Minibinder variants against a bacterial peptide-methionine (R)-S-oxide reductase

The target is a bacterial peptide-methionine (R)-S-oxide reductase.

Target sequence: MASATPAKDGGLRPDGSEYPVTKSDTEWRDRLSAQAYHVLREAGTEPPFVGEYTDTTRAGTYRCRACSAELFRSTTKFDSHCGWPSFYAPQKSDAVVLLQDTSLGQVRTEVRCSSCGGHLGHVFEGEGYPTPTDLRYCINSICLELDEEPVD

Starting binder sequence: QTPLQKLRKLAAKNLLPLNSAIYQLDFFQKNVAKDPALKADRKESIKILKVYIKKMEAEQRRRRGEPPPSQ

Structure prediction before any mutation:
């Protein structure tokens, strides 16, 4: 079964458009740590409970570590106990793109950065959380860089 | 708290979402640890997750009003 990853397919967005930020595999490897590249470009997963932002409550905007596009606001972050950062909505509806993931075991929806196409994680719906959307964007912490608001 | 300790605590309290438990199990089954301490934690995490998933799937069936498996 062929694996579709950002590094292998160079992908188009689901609507057929190109990602605004496009770089070669060599350029991405030069810009990203090995672990960040593995997750963002090869669709890997970081270990649960170890990510920098898994339990963070600091205020700010979470940007894509690869391209700096704004992805999530801290105000949509919530504690799902899942082992990865969880958000109930992206900053804007078009900040991310969604792809079907038909892996054996469970139907999942892959989340990618709409700017560079980097793999971020998956989104789940209907789990019963008391949030405005009952969506859970389960995002690899290493894909994110918090642009933190100052604290007085 | 180590990741394993966090997993044990959440599983004991039934606070780990079923989808996340499945996702964690898939992670551990696909990612072989090289560090001996992480190898032991990987094995224990898989054990905990398999038991937990079976329990939570049974609970989900009960909540949906589905009959228990016959025999």

Every structure and binding outcome described here is computed rather than measured.

The first variant carries Q24I in the binder's second helix, where Q24 rests against target P48, F49 and W84 and hydrogen-bonds to the backbone of target C82. The binder bearing Q24I is predicted to underperform the starting design. Isoleucine keeps the packing but cannot form the hydrogen bond, which likely explains the decline.

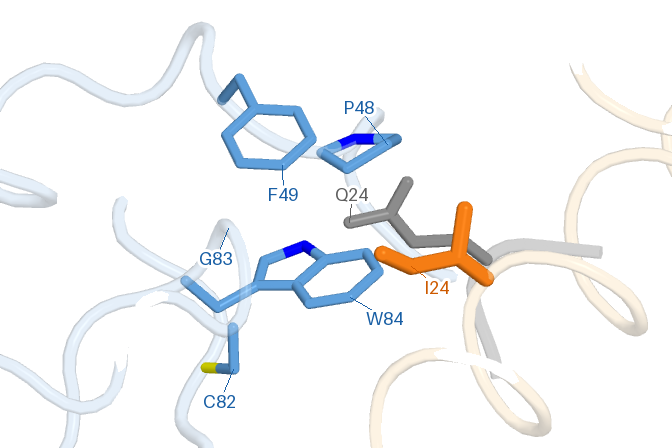
Q24I beside target P48, F49, C82, G83 and W84, with the old side chain gray, the new one orange and target residues blue. Dashes in these pictures mark polar contacts in a single prediction; the text goes by what most predictions agree on, which may be fewer bonds.

F28V, also in the second helix, replaces a ring that lies against target P48. For predicted binding, the edit is detrimental. Valine makes no stable target contact and is probably too short to reach the proline.

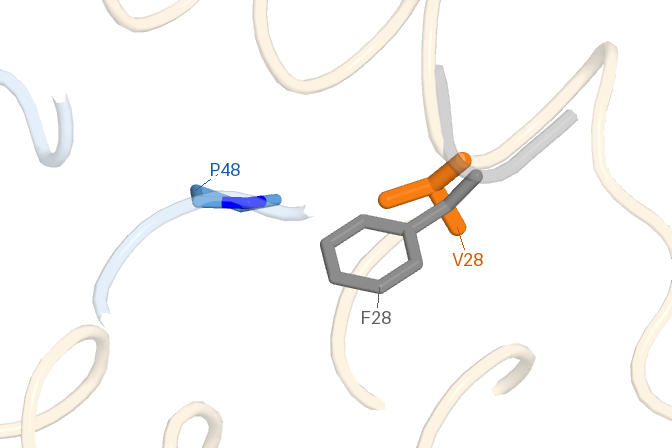
F28V beside target P48.

L15G edits the binder loop between the first two helices, where L15 touches target H81. Predicted affinity falls far below that of the starting design. The variant has no reliable placement on the target. Glycine may both remove useful packing and make the loop too flexible.

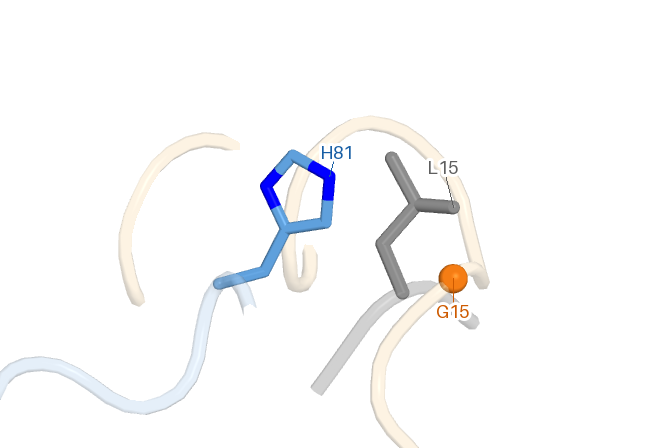
L15G beside target H81.

L16N and N19Q come together. Binder loop residue L16 touches target C82, while N19, in the second helix, meets target F124 and hydrogen-bonds to target E127. The binder bearing both is predicted to perform far worse than the starting design. Its binding geometry is uncertain. Losing the nonpolar leucine is a plausible cause, but the two effects cannot be separated.

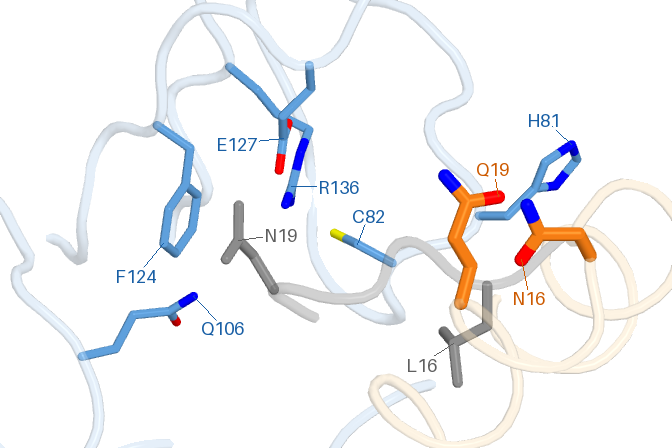
L16N and N19Q, laid onto the earlier design's pose, near target H81, C82, F124 and E127.

The next variant pairs L7I with F27I. Binder L7, in the first helix, only grazes target F49, while F27, in the second, spans target T45, E46, P47 and P48. For modelled binding, the pair is strongly detrimental. Binder I7 now rests on target F49, but I27 retains only target T45, suggesting that this stretch of loop needs a broad side chain to cover it.

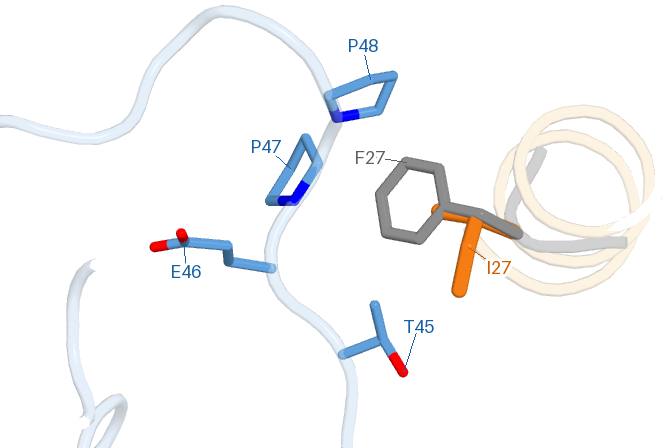
F27I beside target T45, E46, P47 and P48.

Y23M replaces a second-helix tyrosine that contacts target W84, R108, H122 and C138, with a hydrogen bond to H122. Predicted affinity improves greatly over the starting design, and this variant becomes the best design so far. Methionine lies against target W84 and F124, with no hydrogen bond. The contacts alone do not explain the gain, though a flexible, nonpolar side chain may fit these aromatic residues better than a rigid phenol does.

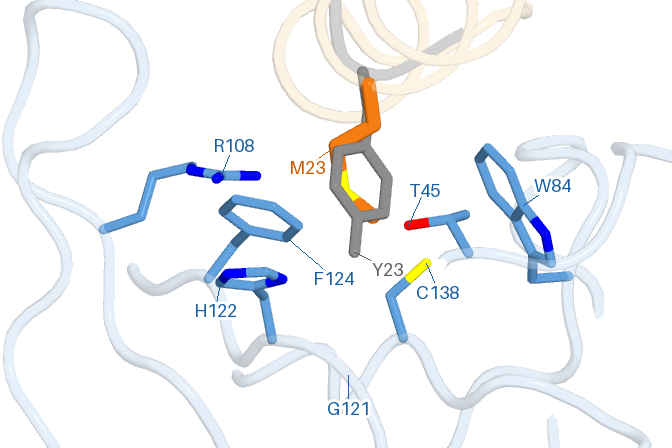
Y23M among target W84, R108, H122, F124 and C138.

With M23 carried forward, K6F and Q24Y are tried together. Binder K6, in the first helix, touches target F49, and binder Q24 has its original contacts. The binder bearing this pair is predicted to fall far short of the best design so far. Y24 keeps the bond to the target C82 backbone but loses target F49. The binder shifts, and its L10 and L15 leave target H81, perhaps because one or both new rings are too bulky.

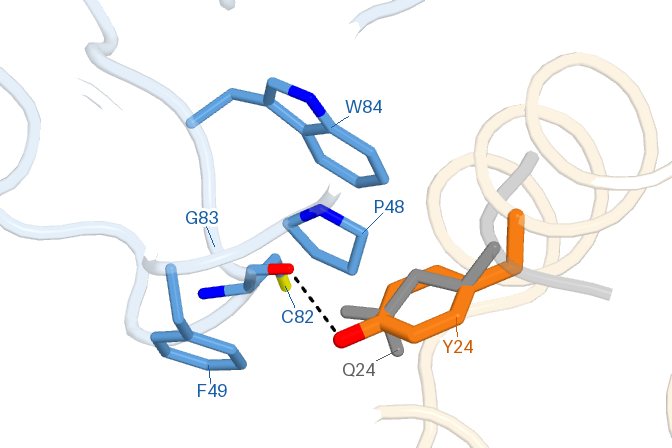
Q24Y beside target P48, F49, C82, G83 and W84.

L10V is combined with F28Y. Binder L10, in the first helix, touches target F49 and H81, and binder F28 touches target P48. For predicted binding, the pair is beneficial, and both edits join M23 in the best design so far. V10 keeps only target H81, Y28 stays on target P48, and binder K6 gains a hydrogen bond to the target F49 backbone. That bond may help, but it also appears with the unfavorable F28V. Neither edit can be credited alone.

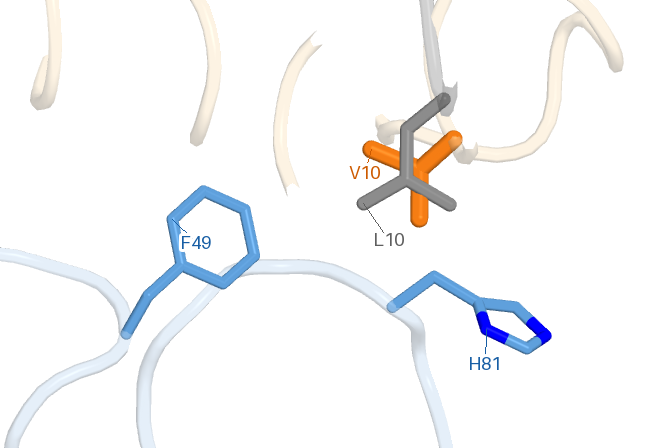
L10V beside target F49 and H81.

D26A removes a charge from the second helix, where D26 leans on target L104. Computed affinity stays about level with the best design so far, and the edit is not kept. Alanine also reaches target L104, so the carboxylate seems to add little.

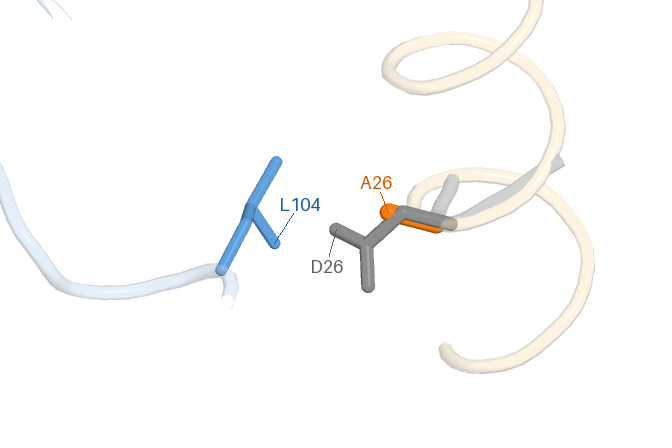
D26A beside target L104.

K13E is paired with N19D. Binder K13, in the first helix, has no lasting target contact, while N19 touches target F124 and bonds to target E127. The binder bearing both is predicted to perform like the best design so far, which is retained. D19 keeps target F124 but loses the hydrogen bond and places a negative charge near target E127. The bond appears dispensable, although the contacts do not explain why the like charges are tolerated.

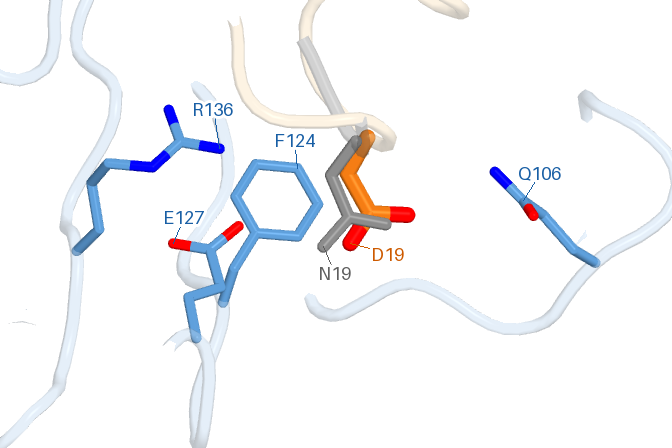
N19D beside target Q106, F124, E127 and R136.

L7F and L16K alter the binder leucines that brush target F49 and rest on target C82, respectively. For computed binding, the combination is highly detrimental. F7 finds no stable contact, K16 moves to target E127 and Y129, and the shifted binder loses its P3 and K6 contacts with target F49. Lysine may be drawn toward the glutamate, though F7 could also disturb the fit.

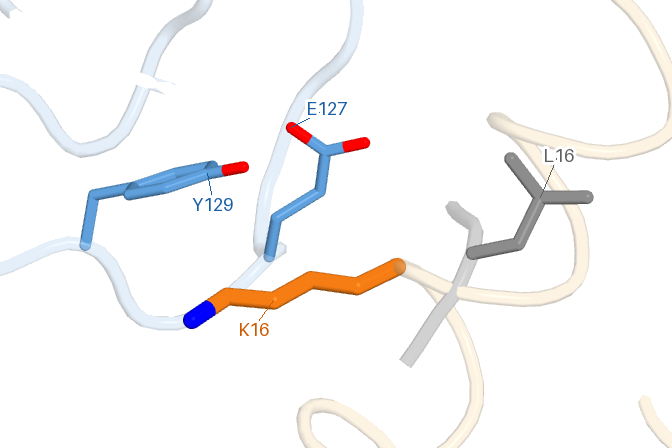
L16K beside target E127 and Y129, with the old binder laid onto the new pose.

P3Y comes with N19S. Binder P3, in the first helix, sits on target F49, and N19 meets target F124 and E127. Modelled affinity declines sharply from the best design so far. Y3 touches target P48 and F49, while S19 keeps target F124 and hydrogen-bonds to target E127 and R136. However, binder V10, Q24 and F27 lose target H81, F49 and T45, respectively, which probably outweighs the local gains.

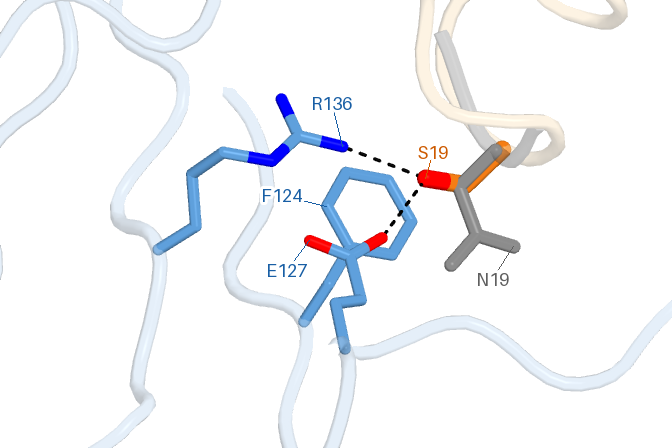
N19S beside target F124, E127 and R136.

L16Y, on its own, replaces the loop leucine that touches target C82. The binder bearing it is predicted to underperform the best design so far by a wide margin. Tyrosine contacts target F49, H81 and C82 and hydrogen-bonds to the C82 backbone. Binder Q24 loses its own bond to that backbone, along with its packing on target F49 and W84, so the ring appears to crowd out the glutamine.

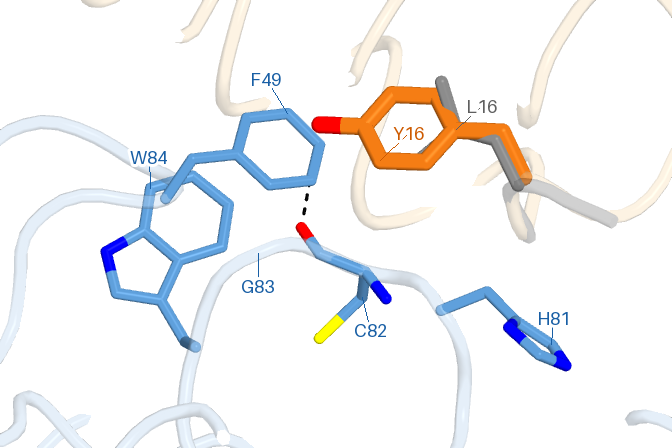
L16Y beside target F49, H81, C82, G83 and W84.

P3H changes the binder proline next to target F49. For predicted binding, the edit is about neutral and is not carried forward. Histidine keeps that contact and binder L7 also settles against target F49, suggesting that proline is not essential here.

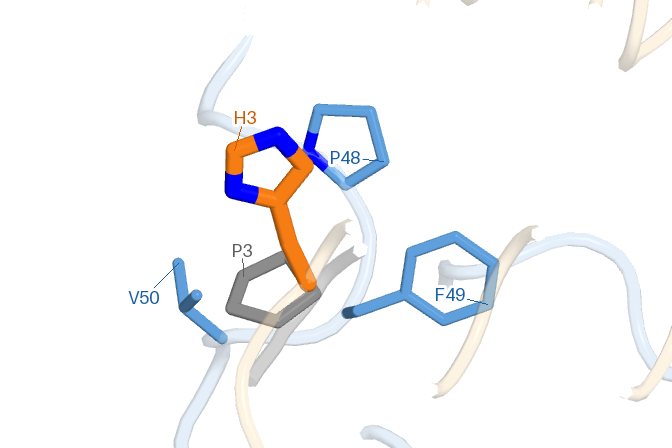
P3H beside target P48, F49 and V50.

L15P replaces the loop leucine that touches target H81. Expected affinity declines from the best design so far. Proline still meets target H81, so the cost may come from its smaller surface or its constraint on the loop backbone.

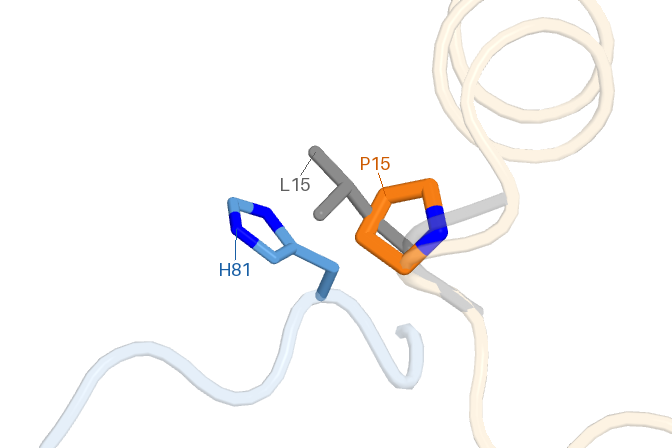
L15P beside target H81.

R42Q lies in the binder's third helix, where R42 only skims target P47. The binder bearing it is predicted to roughly match the best design so far, and R42 stays. Glutamine makes no persistent target contact, consistent with a peripheral position.

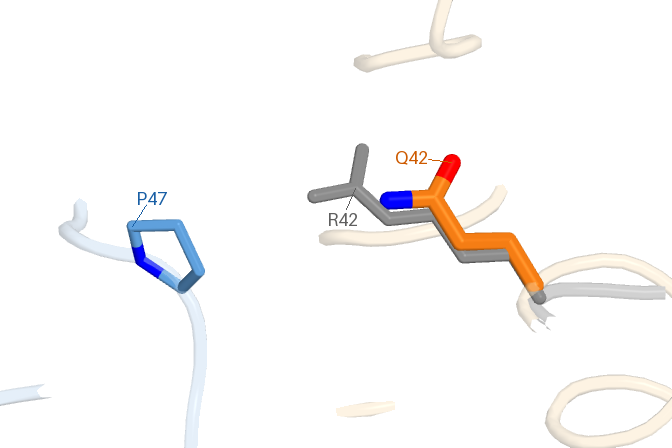
R42Q beside target P47.

N19R replaces the binder asparagine that touches target F124 and bonds to target E127. Predicted affinity shows little departure from the best design so far, and the edit is not kept. Arginine lies against both residues, forms a salt bridge with target E127 and hydrogen-bonds to the target E125 backbone, while binder F27 loses target T45. The cost of ordering and desolvating a long, charged side chain may cancel the new interactions.

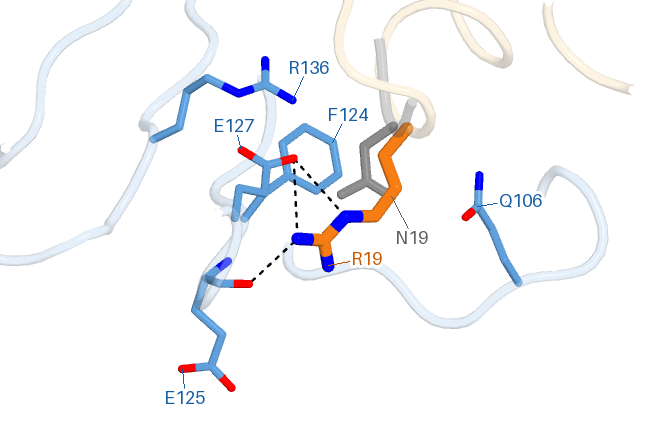
N19R beside target Q106, F124, E125, E127 and R136.

The best design overall carries L10V, Y23M and F28Y. It has a confidently modelled interface and is predicted to bind far better than the starting design.

Final binder sequence: QTPLQKLRKVAAKNLLPLNSAIMQLDFYQKNVAKDPALKADRKESIKILKVYIKKMEAEQRRRRGEPPPSQ

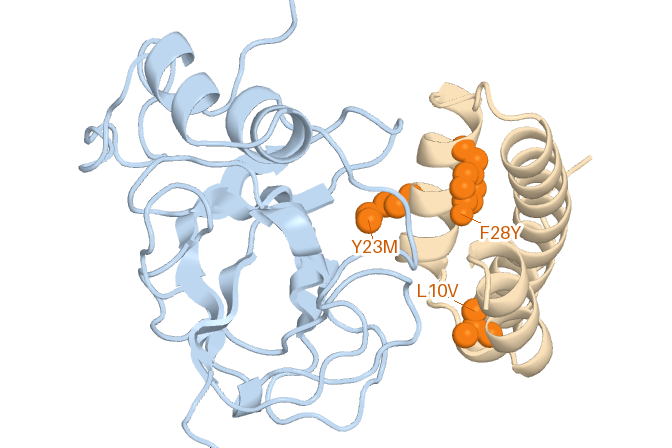
The final complex, with the target pale blue, the binder pale orange and the side chains that differ from the start as orange spheres.

Against this target, the predictions favor a second helix with flexible, nonpolar methionine at position 23 against target W84 and F124, and glutamine at 24 to pack while bonding to the target C82 backbone. They also favor aromatic rings at binder positions 27 and 28 along the target loop from T45 to P48, although the evidence for 27 comes from a paired edit. In the binder loop, leucines at 15 and 16 suit target H81 and C82 best among the residues tried. In the preferred first helix, P3 and K6 rest on target F49, K6 forms a salt bridge with target D55, and V10 meets target H81.

Binder positions 3, 13, 19, 26 and 42 each tolerate some substitution without a predicted gain, though P3Y with N19S is strongly disfavored. The predictions argue against glycine or proline at 15, tyrosine at 16, isoleucine at 24 and valine at 28. Paired edits also cast doubt on polar or charged residues at 16 and on added rings at 6 and 24. Above all, the predictions favor keeping the binder's fit around target F49, H81 and C82 over adding contacts that disrupt it.